Antibody side chains against acyl carrier protein

The target is acyl carrier protein, a small helical protein that carries acyl groups between enzymes. The site combines a largely hydrophobic helical surface with neighbouring loops that offer both nonpolar side chains and hydrogen-bonding groups.

Target sequence: MEELLEILEEINPDVDYSTCTTLIDDHLLDSFAILSLVSEIGDTFDVQIAPGDMIAKNFNSAEAIWAMIQRLEEEG

The binder is an antibody Fv, with its heavy chain (HC) and light chain (LC) each numbered sequentially.

Starting design: VH: EVTLKESGPALVKPTQTLTLTCTFSGFSLSTDDVGVGWIRQPPGKALEWLANIDEDDDKSYNPSLKNRLTISKDTSKNQVVLTMTNMDPVDTATYYCARLVRAVIDVWGQGTMVTVSS VL: DIQMTQSPSSLSASVGDRVTITCLASEDIINMLAWYQQKPGKAPKLLIYAASSLESGVPSRFSGSGSGTDYTLTISSLQPEDFATYYCQQYIPGSITFGGGTKVEIK

Predicted structure:
């Protein structure tokens, strides 16, 4: 979780990730940011994010992203 | 200045294989997040993506055409080549090559018209 | 495979009108959507990427909005040079799909 927040802060430091639930819906992460985030997550947590995982439900909050990472670590 | 130019035959007979070459300048396929793709447009109809290739030689193909398409690159010549097998009159279209930056098409070539007829 | 349904297929409008074009994705595309303008006999031109980001050199009367599966291109005050066909395009990694196009004609 701490490592995920470091990645998110590097991508957009102006967001309060402890409260935000609209990262995608409010366009706080653009398509380039999302691609960077997916790459960094893959490298940091040794997981593969599939195209089917790339949905707003999984990316709208730091908690949702973290839950996705934990699921992928179990599957993988 | 980024440019891309398509070259290949203007006329192809049914069942023949089409080979198109994209020659580009102003960028290199050695830069992260950069790719080259092919899009076609039949006269008066919508755009249809065909294939793209990136700097890591990762290739993606339109699933409905995948068995007919092959894309490759020659980075030393700044070229990308598309082949499309078993051409049919419905494949008559303008074929564009284009640069992709992080999957977004930001620069298009002028296009080349390919007619498939007997 | 992600299908893009664009509407309307054509519209007629006058200079100065506000024009709205919609694009519906068959699946959530997480704002990975671009809009293109194409004039007859020419290659398409990028207007908007990431659903709402305006490409450099594109007039501010063009805007993009939406999320999830529903996306909109708006032209706030139509100009003579805006009569063209507009296409949406999704770019979720692994595939690219275009909408069917919207032809904007002079009334």
């Amino acid at each position: 979780m701490e490592e995920l927040l470091e990645i998110l802060e590097e991508i957009n430091p102006d967001v309060d990730y402890s409260t935000c639930t609209t990262l995608i819906d409010d366009h706080l992460l653009d398509s380039f940011a999302i691609l960077s985030l997916v790459s960094e997550i893959g490298d940091t947590f040794d997981v593969q994010i599939a195209p089917g995982d790339m949905i707003a439900k999984n990316f709208n909050s730091a908690e949702a992203i973290w839950a996705m990472i934990q699921r992928l670590e179990e599957e993988g | 200045e980024v440019t891309l130019k398509e070259s290949g035959p203007a006329l192809v007979k049914p069942t023949q294989t089409l080979t198109l070459t994209c020659t580009f300048s102003g960028f290199s396929l050695s830069t992260d997040d950069v790719g080259v793709g092919w899009i076609r447009q039949p006269p008066g109809k919508a755009l249809e993506w065909l294939a793209n290739i990136d700097e890591d030689d990762d290739k993606s193909y339109n699933p409905s055409l995948k068995n007919r398409l092959t894309i490759s690159k020659d980075t030393s010549k700044n070229q990308v080549v598309l082949t499309m097998t078993n051409m049919d009159p419905v494949d008559t279209a303008t074929y564009y090559c284009a640069r992709l930056v992080r999957a977004v098409i930001d620069v298009w070539g002028q296009g080349t018209m390919v007619t498939v007829s007997s | 495979d992600i299908q893009m349904t664009q509407s309307p297929s054509s519209l007629s409008a006058s200079v100065g009108d506000r024009v709205t074009i919609t694009c519906l994705a068959s699946e959530d595309i997480i704002n990975m959507l671009a809009w293109y303008q194409q004039k007859p006999g020419k290659a398409p031109k990028l207007l908007i990427y990431a659903a709402s980001s305006l490409e450099s050199g594109v007039p501010s009367r063009f805007s993009g909005s939406g999320s999830g599966t529903d996306y909109t291109l708006t032209i706030s005050s139509l100009q003579p040079e805006d009569f063209a066909t507009y296409y949406c395009q999704q770019y979720i990694p692994g595939s690219i799909t275009f909408g069917g196009g919207t032809k904007v004609e002079i009334k």

On the target, S31, F32, I34, L35, P51 and A56 lie in helices, while I24, D25, H27, D30, M54 and I55 lie in loops. All structures and binding effects here come from building and assessing computer models, not from measurement. Each mutant is made from, and compared with, the reference, meaning the best design so far.

What happens when HC V101Y in CDR-H3 is combined with LC Y91Q in CDR-L3?

Result: The mutant is a poorer predicted binder. In the reference, HC V101 only grazes target F32, while LC Y91 packs against target S31 and hydrogen-bonds to it. Neither new side chain can be placed reliably, and the pairing leaves the responsibility of each edit unclear.

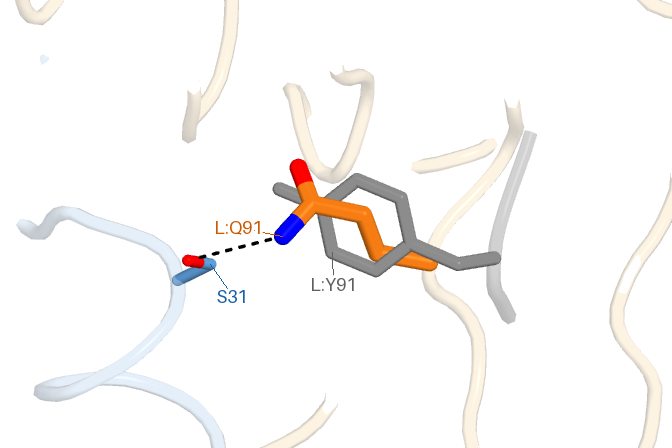
LC Y91Q beside target S31, with the old side chain gray, the new one orange and the target blue. The close-ups each come from a single predicted structure, whose polar contacts are dashed; the description keeps to bonds found in a majority of the models.

How does LC I30L in CDR-L1 fare?

Result: The modelled interaction gets weaker. The isoleucine nestles among target I24, I34, M54 and I55, whereas the leucine's position is uncertain. The two residues match in size and are similarly hydrophobic, so this patch probably selects for shape as well.

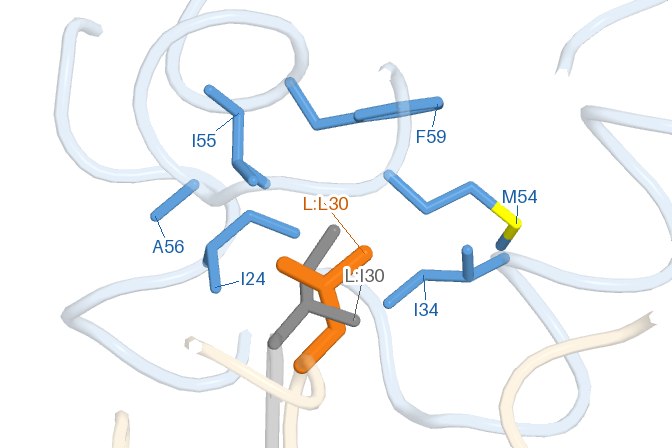
LC I30L with target I24, I34, M54 and I55.

What is the effect of LC D28Y, in the same loop?

Result: The edit is predicted to be damaging. The aspartate rests against target I55 and hydrogen-bonds to the backbone of target A56. The model finds no dependable arrangement for tyrosine, which may be too long to reproduce that close polar contact.

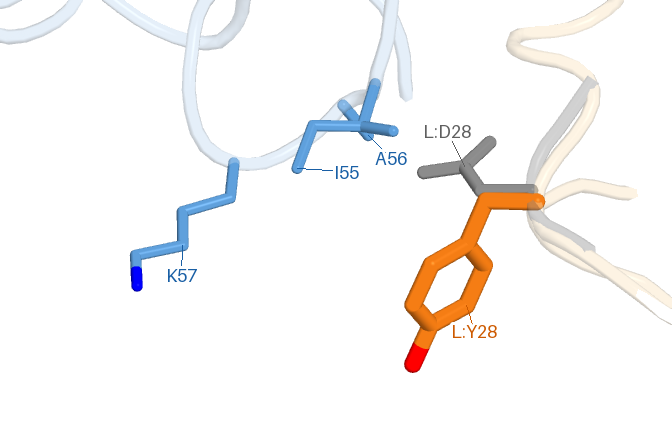
LC D28Y laid onto the reference pose, near target I55, A56 and K57.

What does HC R102F do in CDR-H3?

Result: It gives a poorer predicted binder. The arginine lies against target F32. Pairing two aromatic rings is chemically plausible, but no convincing geometry emerges, which suggests that a flexible, charged side chain suits this position better.

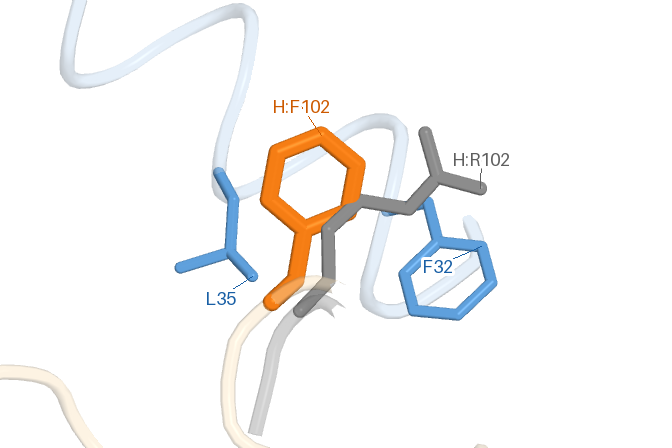
HC R102F with target F32 and L35.

How does LC I30V compare with the reference?

Result: Predicted binding is weaker. Valine keeps isoleucine's branch near the backbone but is one carbon shorter. Its contacts are unresolved, though it may reach less well into the patch formed by target I24, I34, M54 and I55.

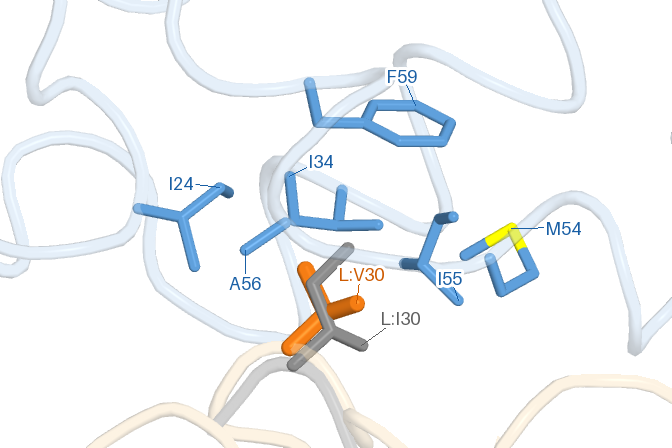
LC I30V among target I24, I34, M54 and I55.

What follows from exchanging an acid for an amide with LC D28N?

Result: The modelled interaction weakens. Asparagine is about the size of aspartate, yet it cannot be located with confidence. Since tyrosine also does poorly, the carboxylate itself may matter, as a good hydrogen-bond acceptor for the backbone of target A56.

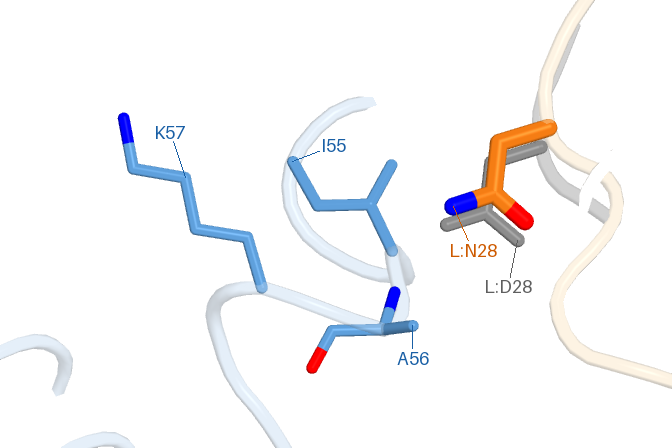
LC D28N superimposed on the reference pose, with target I55, A56 and K57.

What does LC Y91T do?

Result: This edit is predicted to be damaging. Threonine retains a hydroxyl, but no trustworthy placement shows it replacing tyrosine's packing and hydrogen bond at target S31. A likely reason is that the ring supplies reach and surface that a short side chain lacks.

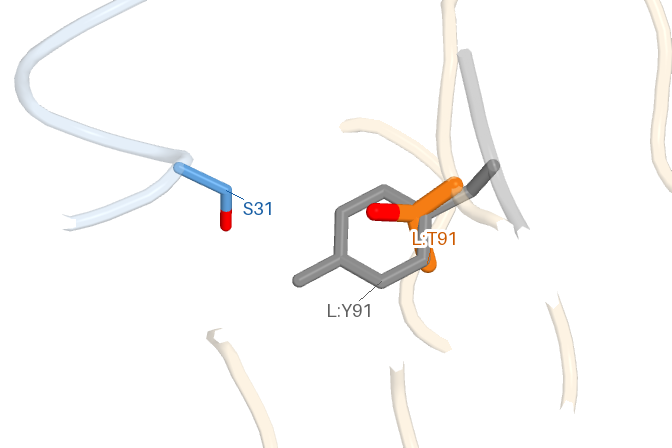
LC Y91T next to target S31.

How do HC R102F and LC Y91F behave together?

Result: The double mutant is a poorer predicted binder. The original residues meet target F32 and S31 respectively, and neither replacement has a well-defined position. LC Y91F removes a hydrogen-bonding hydroxyl, but HC R102F is already unfavorable alone, so the value of that hydroxyl remains open.

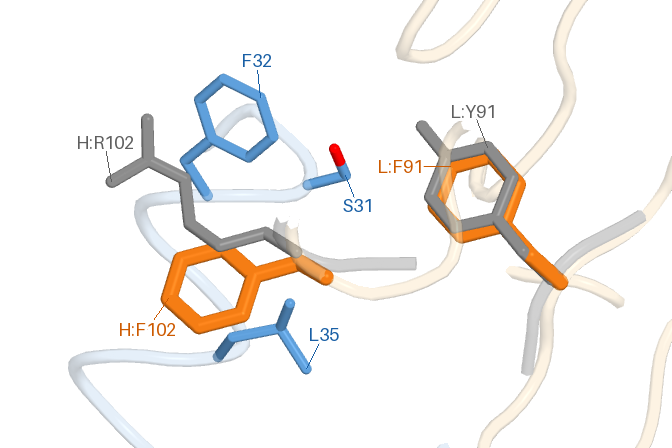
HC R102F and LC Y91F laid onto the reference pose, with target S31, F32 and L35.

What comes of LC I92V in CDR-L3?

Result: The edit is predicted to be tolerated, with about the same standing as the reference, and is not carried forward. Isoleucine touches target P51, and valine touches both P51 and M54. The smaller hydrophobic residue seems to do an equivalent job.

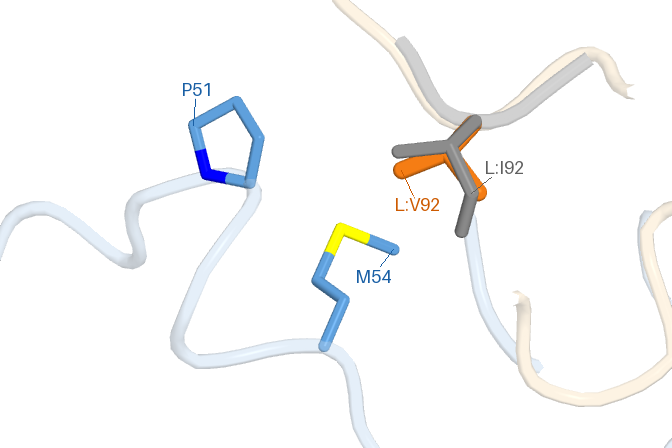
LC I92V with target P51 and M54.

And what of LC I92W?

Result: Here the modelled interaction gets weaker. Isoleucine's contact with target P51 gives way to an uncertain arrangement. Given that valine is accepted, the broad, rigid indole may simply be too bulky for the space.

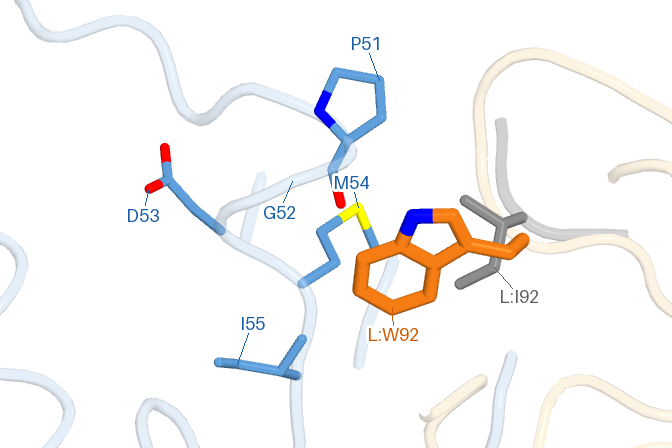
LC I92W overlaid on the reference pose, alongside target P51 through I55.

What happens when HC R102K is paired with LC M32F in CDR-L1?

Result: The mutant is a far better predicted binder and becomes the reference, carrying both edits forward. HC K102 keeps arginine's contact with target F32 and adds a hydrogen bond to target S36. LC F32 meets the same target residues as methionine did, S31, I34, L35 and M54, while LC I30 loses touch with target I34. A rigid ring may fill this hydrophobic surface more fully, and the new hydrogen bond may help, but neither edit can be credited separately.

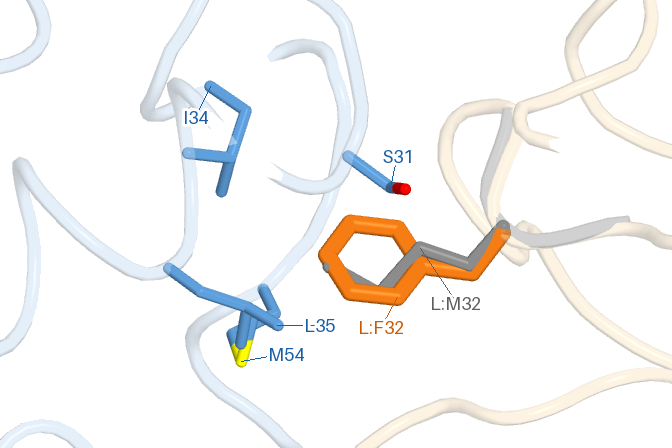
LC M32F with target S31, I34, L35 and M54.

How does HC K102L affect this reference?

Result: The modelled interaction gets much weaker. Leucine packs against target F32 and L35 but cannot hydrogen-bond to target S36. Elsewhere, LC I30 gains contact with target I34, and LC P93 with target L35. The added packing does not compensate, which, together with the phenylalanine result, suggests a preference for a long side chain with a positive tip.

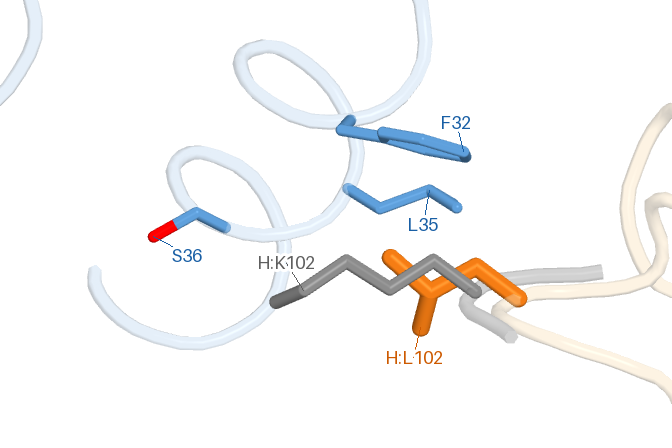
HC K102L with target F32, L35 and S36.

What is the outcome of LC I30Y?

Result: It is predicted to be severely damaging. In this reference the isoleucine sits against target I24, M54, I55 and A56, while tyrosine has no clear placement. With leucine and valine also unfavorable, the patch appears to fit isoleucine's size and branching closely.

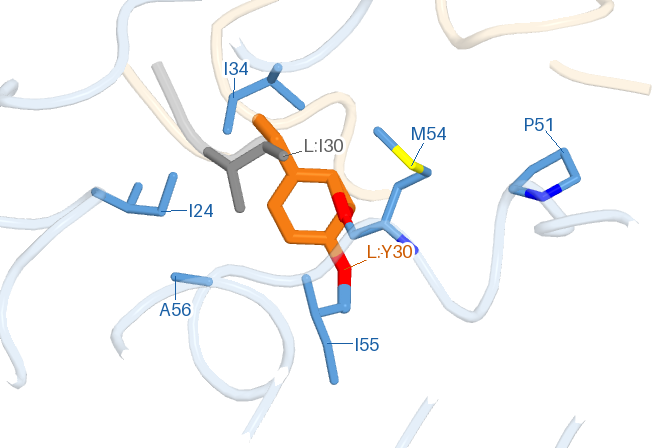
LC I30Y amid target I24, I34, M54, I55 and A56.

How does LC F32R fare?

Result: The mutant is a much poorer predicted binder. The phenylalanine covers target S31, I34, L35 and M54, and the model cannot settle on a position for arginine. Burying a charge against this mostly nonpolar surface is probably costly.

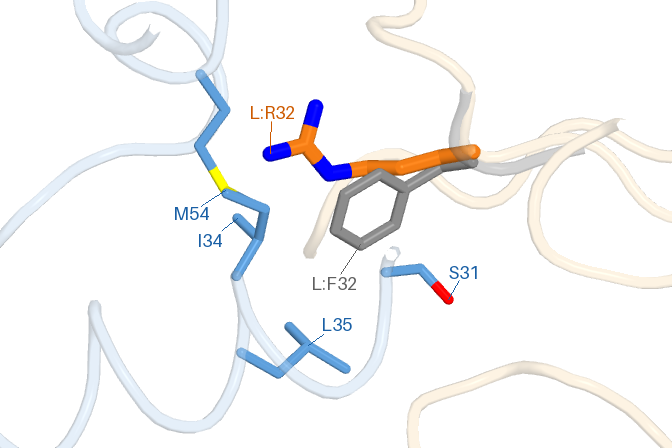
LC F32R laid onto the reference pose, with target S31, I34, L35 and M54.

What does LC S52T do in CDR-L2?

Result: The edit is predicted to be advantageous and joins the reference. Serine hydrogen-bonds to target H27, whereas threonine packs against it. LC N31 and the backbone of LC G66 also offer that histidine hydrogen bonds, so an extra methyl group near its ring may be worth more than another polar partner.

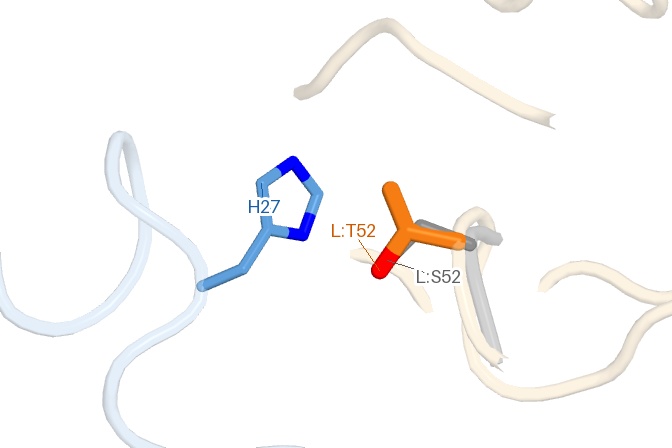
LC S52T beside target H27.

What is the joint effect of LC N31L in CDR-L1 and LC Y91I?

Result: Predicted binding becomes far weaker. LC N31 hydrogen-bonds to the backbone of target I24 and to target H27, against which it also packs, and LC Y91 engages target S31. Neither replacement is placed with certainty, and neither side chain can form hydrogen bonds. That loss is a plausible cause, though it cannot be divided between the edits.

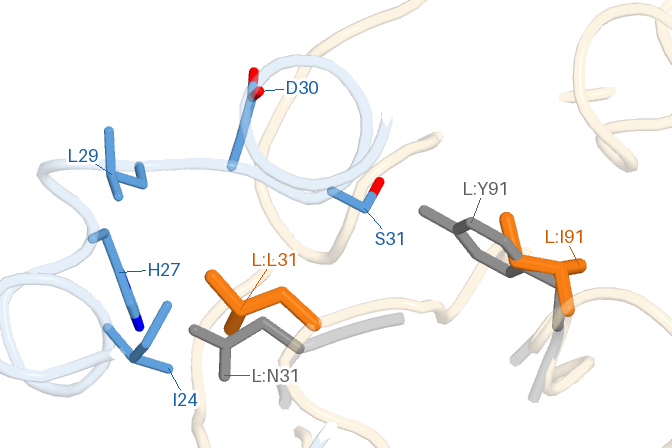
LC N31L and LC Y91I with target I24, H27 and S31.

How does HC E55W in CDR-H2 compare?

Result: The modelled interaction gets stronger, and this mutant becomes the reference. Neither glutamate nor tryptophan makes a persistent contact with the target, so the contacts do not explain the gain. Removing a negative charge could ease the approach to an acidic protein, but that is conjecture.

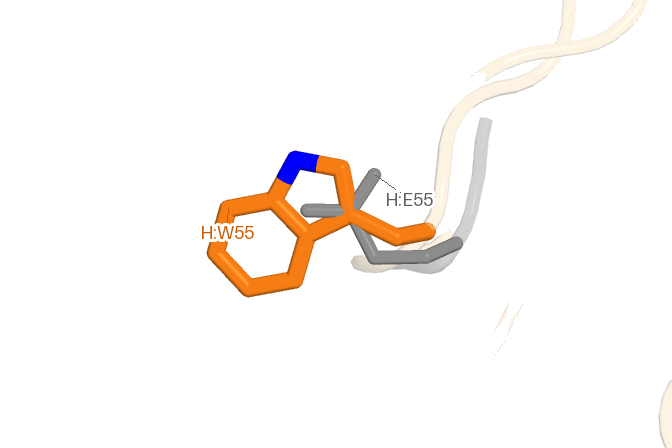
HC E55W, with no target residue close enough to be drawn.

What does LC I92M change?

Result: Predicted binding is essentially unchanged, and the reference keeps isoleucine. Methionine gives up the packing against target P51 and only brushes target M54. That contact with P51 therefore seems to contribute little, and a flexible chain may find room where tryptophan cannot.

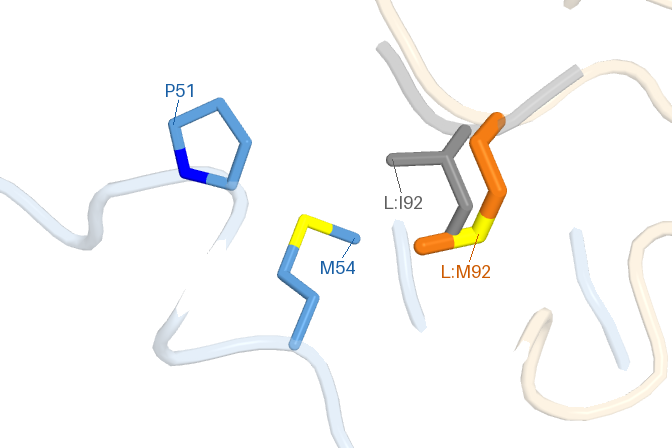
LC I92M near target P51 and M54.

The best design overall carries HC E55W, HC R102K, LC M32F and LC S52T. It is a far better predicted binder than the starting design, and its interface is modelled with confidence.

Final design: VH: EVTLKESGPALVKPTQTLTLTCTFSGFSLSTDDVGVGWIRQPPGKALEWLANIDWDDDKSYNPSLKNRLTISKDTSKNQVVLTMTNMDPVDTATYYCARLVKAVIDVWGQGTMVTVSS VL: DIQMTQSPSSLSASVGDRVTITCLASEDIINFLAWYQQKPGKAPKLLIYAATSLESGVPSRFSGSGSGTDYTLTISSLQPEDFATYYCQQYIPGSITFGGGTKVEIK

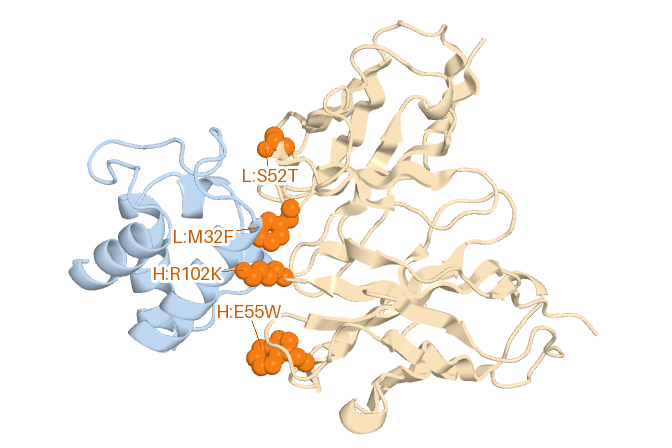
The whole final complex, with the target pale blue, the binder pale orange and the side chains that differ from the start as orange spheres.

Against this target, the predictions favor an interface carried mainly by the light chain. The hydrophobic surface around target I24, I34, L35, M54 and I55 is best served by isoleucine at LC 30 and phenylalanine at LC 32, although the phenylalanine's gain is seen only together with HC R102K. Around that core, the models favor well-placed polar groups: LC D28 for the backbone of target A56, LC N31 for target I24 and H27, and LC Y91 for target S31. Threonine at LC 52 adds packing against target H27.

Target F32 is met by LC Y49, HC V104 and HC K102, and a long, positively charged side chain appears preferable at HC 102. The lysine's hydrogen bond to target S36 is absent from the final model, so it should not be treated as essential. LC 92 accepts valine, isoleucine or methionine, and tryptophan is favored over glutamate at HC 55 for reasons that remain unclear.

The predictions argue against reshaping LC I30, putting arginine at LC 32, removing the carboxylate of LC D28, shortening LC Y91, placing a bulky ring at LC 92 or making HC 102 purely hydrophobic. Even conservative edits can weaken the modelled interaction, so each side chain needs to match its part of the target in shape as well as in polarity.